The target is an acylphosphatase from an unclassified Bacteroidales bacterium, or possibly one domain of that protein. The site is a stretch of β-strands with neighbouring loops, where hydrophobic side chains lie among charged ones.

Target sequence: MKENLEIIVSGRVQGVGYRYFAQLKASDHQISGFVRNLPSGEVMVVAEGEQPDLETFLDHLKNGPTRAVVSKVTVSRSPFTGNWTGFSVKY

The binder is a nanobody, numbered sequentially along its chain rather than by an antibody scheme.

Starting design: EVQLVESGGGTVQPGGSLRLSCEVSGTIVKIYFMGWDRQAPGKQRELVATIMQSFKIRYADSVKGRFAISRDKDKNTVYLEMNNLKPEDTAVYYCDVIISPESRNGFGDSWGQGTQVTVSS

Modelled complex:
């Protein structure tokens, strides 16, 4: 079963390579969607894929790259849209 | 094709208020992100407020408590209520969206011509 996730990552997560880390992990696990910085200092991810792949992807986002300190991950779930063919870094 | 039209800018004195509107029109399947960027002369464009597909809202620290973003779900219109305006808020304000099917740019798929906000005494 496929899902859409809206993910907000809080902590020391901007300026630490987080967006590129997310893109790499999305590619590794067949996740489509995008990642971008929020004005609050958080990172937003929209992710679509198979539920097992999404759970693995979320585990990676909770860890983050070496220089990140992830303090909170908030997930909102919705039906799969199929509107994305890849995973983009947005600025 | 999708089009964005910003309006509501103008010149006000410090402490004044303005309400910006952005109407998103055309063939739209879904909006994942709506927000407001601003760019002052000689400065980098910055995202100051956003409302996400879940209706969660985030602000830049420089505008928190003074600006309020809202969205009309039925009309694909986003608003920015700007209160207690300061000279440093002077900028061109752009609507910034990420829409279906795919975005092609770093700050979303499209933005309009912008609307000028000038705060001067």
């Amino acid at each position: 079963m496929k899902e859409n996730l809206e993910i907000i990552v809080s902590g020391r997560v901007q300026g630490v390579g987080y967006r590129y880390f997310a893109q790499l992990k999305a590619s590794d696990h067949q996740i489509s969607g995008f990642v971008r910085n929020l004005p609050s200092g958080e990172v937003m991810v929209v992710a679509e894929g198979e539920q097992p792949d999404l759970e693995t992807f979320l585990d990676h986002l909770k860890n983050g790259p070496t220089r990140a300190v992830v303090s909170k991950v908030t997930v909102s779930r919705s039906p799969f849209t199929g509107n994305w063919t890849g995973f983009s870094v947005k600025y | 094709e999708v089009q964005l039209v910003e309006s509501g800018g103008g010149t006000v004195q410090p402490g004044g208020s303005l309400r910006l509107s952005c109407e998103v029109s055309g063939t739209i399947v879904k909006i994942y992100f709506m927000g407001w960027d601003r760019q002052a002369p000689g400065k980098q464009r910055e995202l100051v407020a956003t409302i996400m597909q879940s209706f969660k809202i985030r602000y830049a620290d420089s505008v928190k408590g003074r600006f309020a973003i809202s969205r009309d779900k039925d009309k694909n219109t986003v608003y920015l209520e700007m209160n207690n305006l300061k000279p440093e808020d002077t900028a061109v304000y752009y609507c910034d969206v990420i829409i279906s099917p795919e975005s092609r740019n770093g700050f979303g798929d499209s933005w309009g011509q912008g609307t000028q906000v000038t705060v001067s005494s």

At the start, the binder's CDR1 and CDR3 meet target Phe34, Arg36 and Trp84, while CDR2 reaches from target Glu6 to the loop at Pro39. Every structure here, and every rise, fall or lack of change in affinity, is a computed estimate rather than a measurement. Each design adds its mutations to the best design so far and is compared with it.

## Design 1: position 52

Met52→Ile, in CDR2, sharply decreases predicted affinity. Methionine lies against target Glu6, Ile8, Leu38 and Met44, a mostly hydrophobic patch, whereas the mutant has no reliable modelled pose. Isoleucine is also hydrophobic, but it branches at the β-carbon, and that bulk near the backbone may fit poorly.

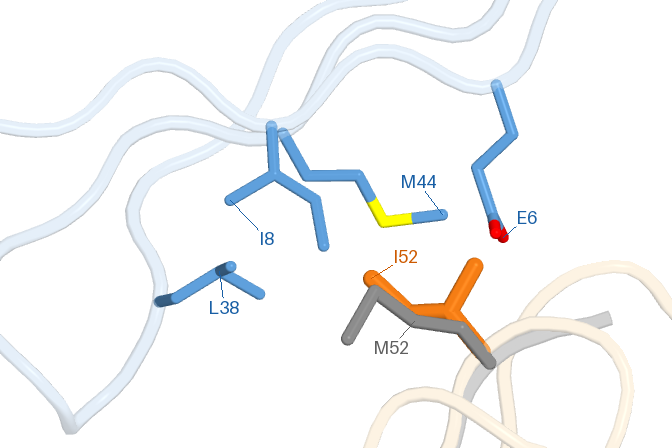
Met52→Ile laid onto the earlier pose, with the old side chain gray, the new one orange, and target Glu6, Ile8, Leu38 and Met44 blue. In every panel, a dashed line is a polar contact in that particular model; the discussion ignores those that don't recur across predictions.

## Design 2: positions 54 and 102

With Ser54→Arg/Glu102→Arg, predicted affinity decreases. In CDR2, Arg54 replaces serine's hydrogen bond to target Glu6 with a salt bridge and also hydrogen-bonds to target Ser76. CDR3 position 102 only grazes target Asn83, before and after. Despite other new contacts, binder Phe33 leaves target Met44 and binder Met52 leaves Glu6. A new salt bridge need not bring a net gain.

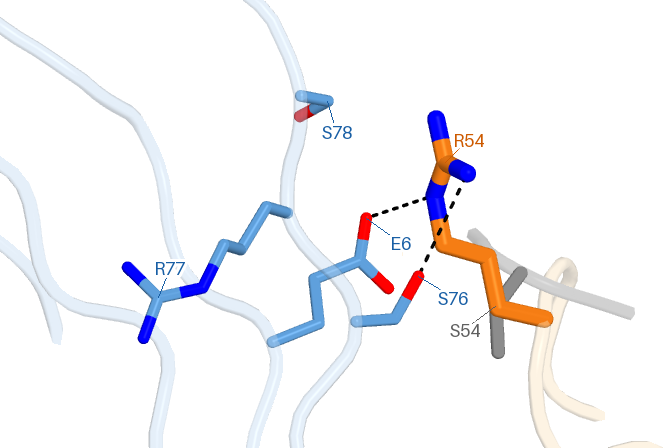
Ser54→Arg beside target Glu6, Ser76, Arg77 and Ser78.

## Design 3: positions 54 and 103

Ser54→Arg/Ser103→Gln decreases predicted affinity. Arg54 again pairs with target Glu6, now hydrogen-bonding to target Ser78, while CDR3 position 103 has no lasting contact in either form. Binder Phe55 gains packing, but Phe33 and Met52 lose the same contacts as in design 2. Arginine may disturb this arrangement of neighbours, though it is not tested alone.

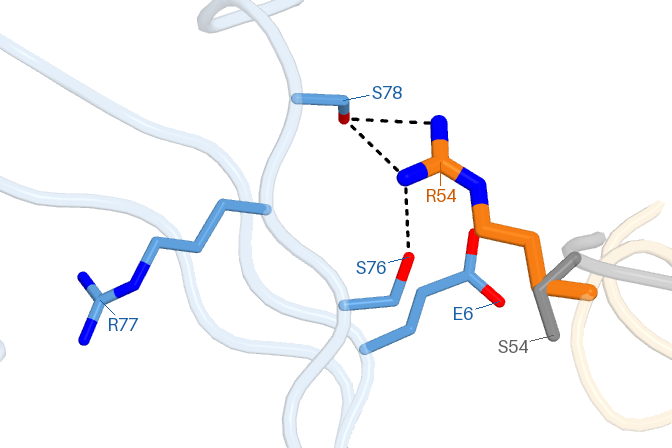
Ser54→Arg with target Glu6, Ser76, Arg77 and Ser78.

## Design 4: positions 56 and 100

For Lys56→Asn/Ser100→Ile, predicted affinity decreases steeply. Originally, Lys56 in CDR2 hydrogen-bonds to target Ser76, and Ser100 in CDR3 to target Asn83. Asparagine has a shorter reach than lysine, and isoleucine lacks a hydroxyl. However, the model cannot place the mutant with confidence, and the two effects cannot be separated.

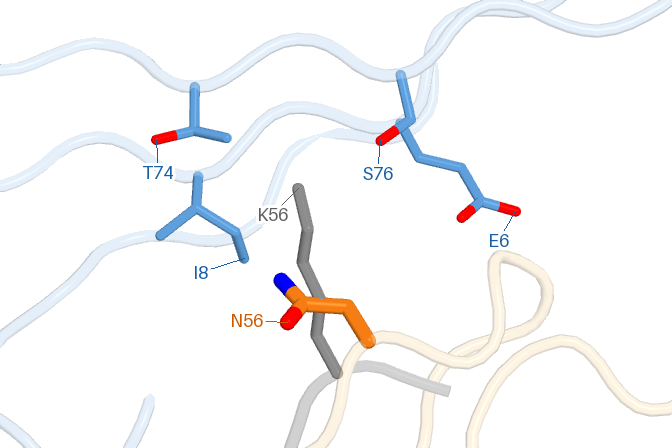
Lys56→Asn near target Glu6, Ile8, Thr74 and Ser76.

## Design 5: position 59

Tyr59→Ser leaves predicted affinity essentially unchanged. Both side chains at this CDR2 position merely brush target Pro39 and Ser40, so the ring apparently contributes little. The mutation is not kept.

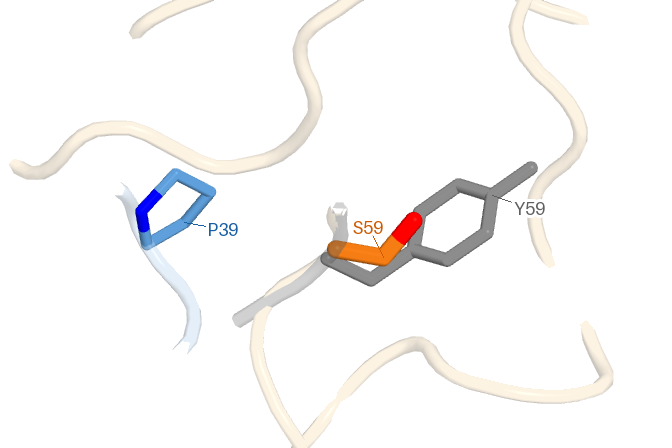
Tyr59→Ser near target Pro39.

## Design 6: position 58

Arg58→Glu causes a large decrease in predicted affinity. This CDR2 arginine rests against target Pro39 and Ser40 and forms a salt bridge with target Glu42. The mutant yields no dependable pose, plausibly because charge reversal turns attraction to Glu42 into repulsion.

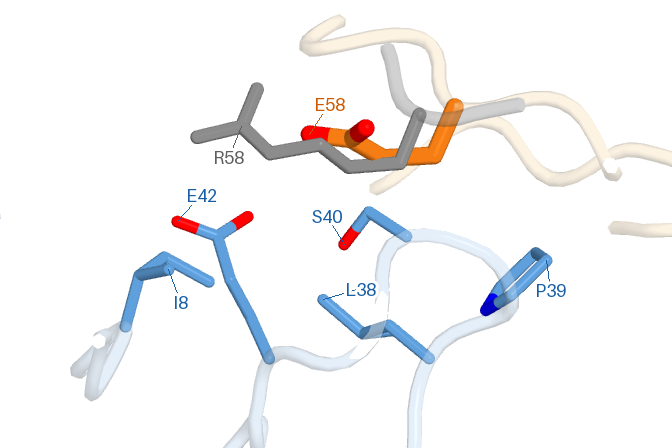
Arg58→Glu with target Leu38, Pro39, Ser40 and Glu42.

## Design 7: positions 32 and 98

After Tyr32→Leu/Ile98→Trp, predicted affinity decreases greatly. Tyr32 in CDR1 packs against target Phe34, Val46 and Trp84 and hydrogen-bonds to target Thr81, Asn83 and Trp84. Ile98 in CDR3 shares Phe34 and Trp84 and also meets target Lys90. Leucine gives up the ring and hydroxyl, while tryptophan may crowd the same patch. Either could explain why no convincing complex emerges.

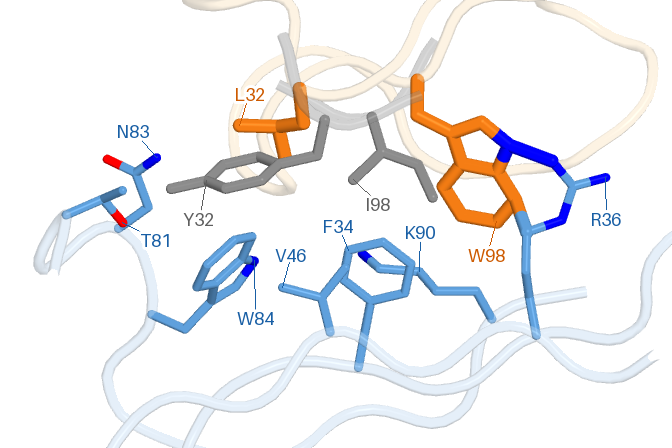
Tyr32→Leu/Ile98→Trp around target Phe34, Val46, Asn83, Trp84 and Lys90.

## Design 8: positions 52 and 105

Met52→Ile/Asn105→Trp strongly decreases predicted affinity. Asn105 in CDR3 has no persistent target contact to lose, and the mutant's placement is uncertain. Ile52 alone already has this effect, so we learn only that tryptophan does not rescue it.

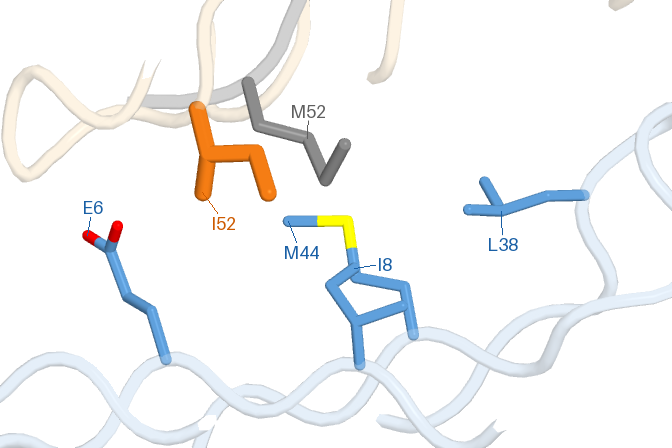
Met52→Ile with target Glu6, Ile8, Leu38 and Met44.

## Design 9: position 100

Ser100→Leu brings a steep decrease in predicted affinity. Leucine cannot reproduce serine's side-chain hydrogen bond to target Asn83, and its forked end may sit badly against that loop. Without a trustworthy pose, the cause stays open; one substitution does not rule out all hydrophobic residues.

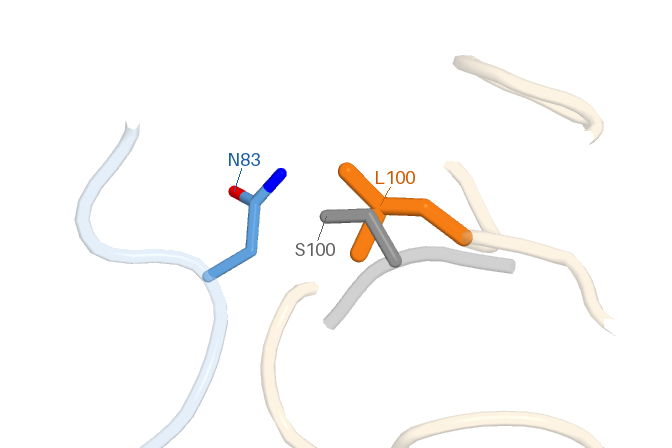
Ser100→Leu beside target Asn83.

## Design 10: positions 33 and 54

With Phe33→Leu/Ser54→Arg, predicted affinity increases, and this becomes the best design so far. In CDR1, Leu33 keeps phenylalanine's contact with target Arg36 but not with target Met44. Arg54 forms a salt bridge with target Glu6 and a hydrogen bond to target Ser76. Binder Lys30 and Tyr32 also reach Glu6, while binder Met52 and Gln53 lose contacts with it.

Arg54 accompanied decreases in designs 2 and 3, so context seems to matter. The smaller Leu33 may let the binder settle around the new pairing, but neither mutation is isolated.

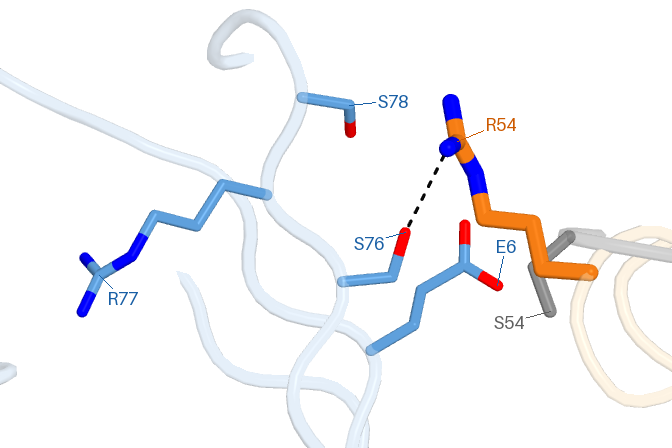
Ser54→Arg among target Glu6, Ser76, Arg77 and Ser78.

## Design 11: position 99

Ile99→Leu decreases predicted affinity by a wide margin. This CDR3 isoleucine hardly meets target Trp84, yet the mutant has no well-defined pose. The contacts do not explain this; perhaps Ile99 supports the loop's shape.

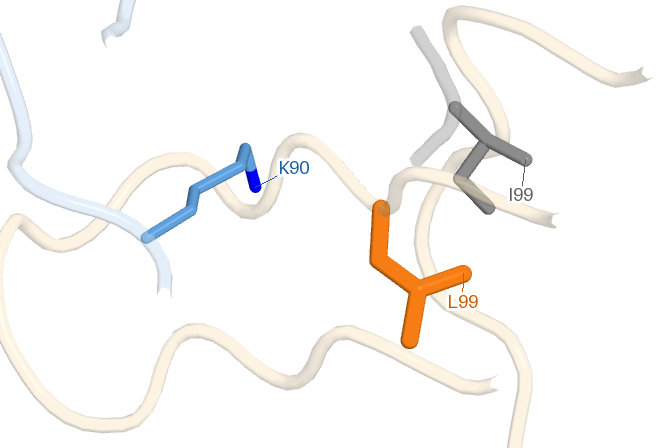
Ile99→Leu near target Lys90.

## Design 12: position 57

Predicted affinity increases with Ile57→Ala, which is carried forward. Neither residue at this CDR2 position holds a contact with the target, but binder Arg54 now also packs against target Ser76. The benefit is probably indirect, with the smaller side chain letting the loop adjust.

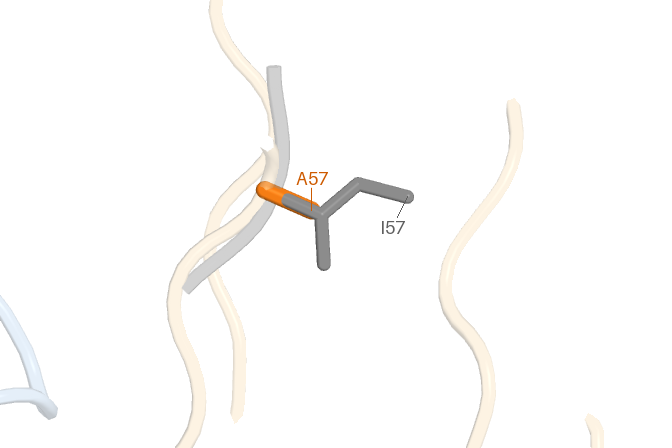
Ile57→Ala, with no target residue close enough to be drawn.

## Design 13: positions 33 and 55

Leu33→Val/Phe55→Gly produces a large decrease in predicted affinity. Phe55 in CDR2 covers target Glu6, Ile7, Ile8, Thr74 and Ser76, whereas glycine scarcely reaches Glu6. Val33 touches target Met44 instead of Arg36, and binder Arg54 loses its hydrogen bond to Ser76. Removing the ring is a likely cause, although valine may contribute.

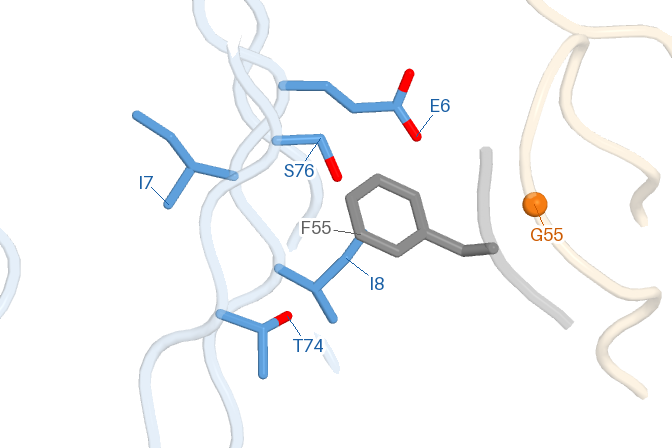
Phe55→Gly over target Glu6, Ile7, Ile8, Thr74 and Ser76.

## Design 14: positions 32 and 98

With Tyr32→Asp/Ile98→Phe, predicted affinity decreases sharply. Beforehand, Tyr32 lies against target Glu6, Phe34, Val46 and Trp84, and Ile98 against target Phe34, Arg36 and Lys90. Afterwards, no pose is credible. Aspartate would put negative charge near Glu6 and hydrophobic side chains, and phenylalanine may be too bulky. As in design 7, either position could be responsible.

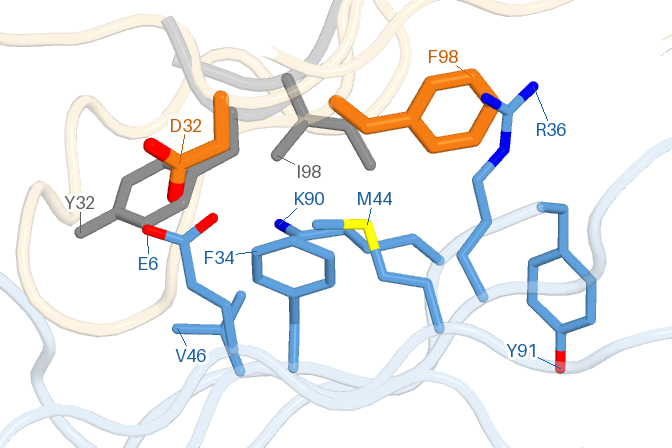
Tyr32→Asp/Ile98→Phe laid onto the earlier pose, with target Glu6, Phe34, Arg36, Val46 and Lys90.

## Design 15: positions 55 and 59

Phe55→Ile/Tyr59→Leu greatly decreases predicted affinity. Of the ring's contacts, Ile55 retains only target Ile8, and binder Arg54 lets go of target Ser76. Leu59, like tyrosine, just skims target Pro39 and Ser40. Since serine was tolerated at 59, position 55 is the likelier cause: a broad, flat ring seems to suit these strands.

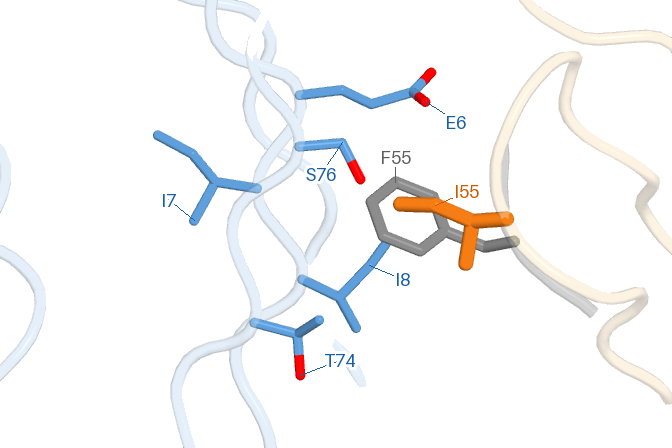
Phe55→Ile over target Glu6, Ile7, Ile8, Thr74 and Ser76.

## Design 16: positions 52 and 100

Met52→Leu/Ser100→Ile increases predicted affinity, and both mutations are kept. Leu52 stays on target Leu38 and Met44 but gives up Ile8. Ile100 trades serine's hydrogen bond for packing against target Asn83 and Trp84. Binder Arg54 gains hydrogen bonds to target Asn4 and, through backbone, Glu6, while binder Ile98 shifts from target Arg36 to Trp84.

Compare designs 1 and 9, with isoleucine at 52 and leucine at 100. The isomers fare differently, suggesting that branching matters as well as hydrophobicity. The backgrounds differ, however, and Ile100 also appeared in design 4, so neither mutation earns the credit alone.

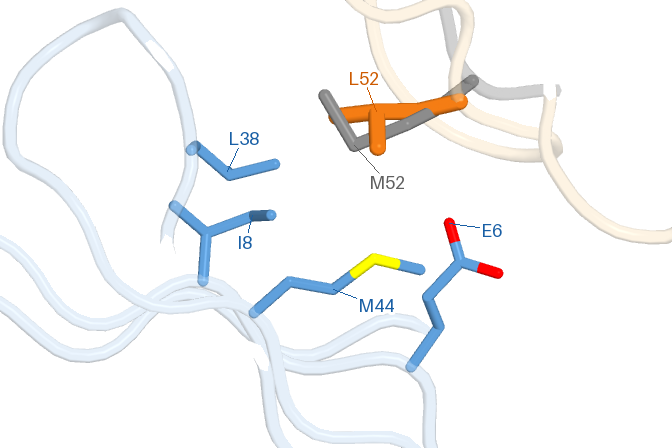
Met52→Leu with target Glu6, Ile8, Leu38 and Met44.

## The best design

Design 16 is the best overall, carrying Phe33→Leu/Met52→Leu/Ser54→Arg/Ile57→Ala/Ser100→Ile. Its predicted affinity is far higher than the starting design's, and its interface is modelled with confidence.

Final sequence: EVQLVESGGGTVQPGGSLRLSCEVSGTIVKIYLMGWDRQAPGKQRELVATILQRFKARYADSVKGRFAISRDKDKNTVYLEMNNLKPEDTAVYYCDVIIIPESRNGFGDSWGQGTQVTVSS

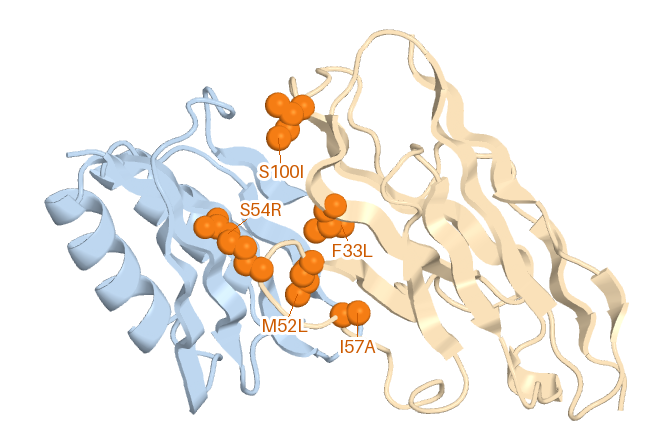
The final complex, with the target pale blue, the binder pale orange, and side chains that differ from the start as orange spheres.

## What this target wants

The predictions favor hydrophobic side chains of particular shapes. Binder Tyr32 and Ile98 cover target Phe34 and Trp84, with Ile100 joining them at Trp84. Binder Leu33 and Leu52 meet at target Met44, and the ring of Phe55 spans target Glu6, Ile8, Thr74 and Ser76. Behind the contacts, a small residue at binder position 57 is favored.

Complementary charges complete the final model. Binder Arg58 pairs with target Glu42, and binder Arg54 with target Glu6, though Arg54 appears in improved designs only alongside Leu33. Binder Asp96 and Glu102 pair with target Arg36 and Lys90, respectively.

On the binder, the predictions argue against negative charge at 58, isoleucine at 52, and leucine at 99 or 100. Less directly, because those mutations come in pairs, they discourage removing the ring at 55 or replacing Tyr32 while enlarging Ile98.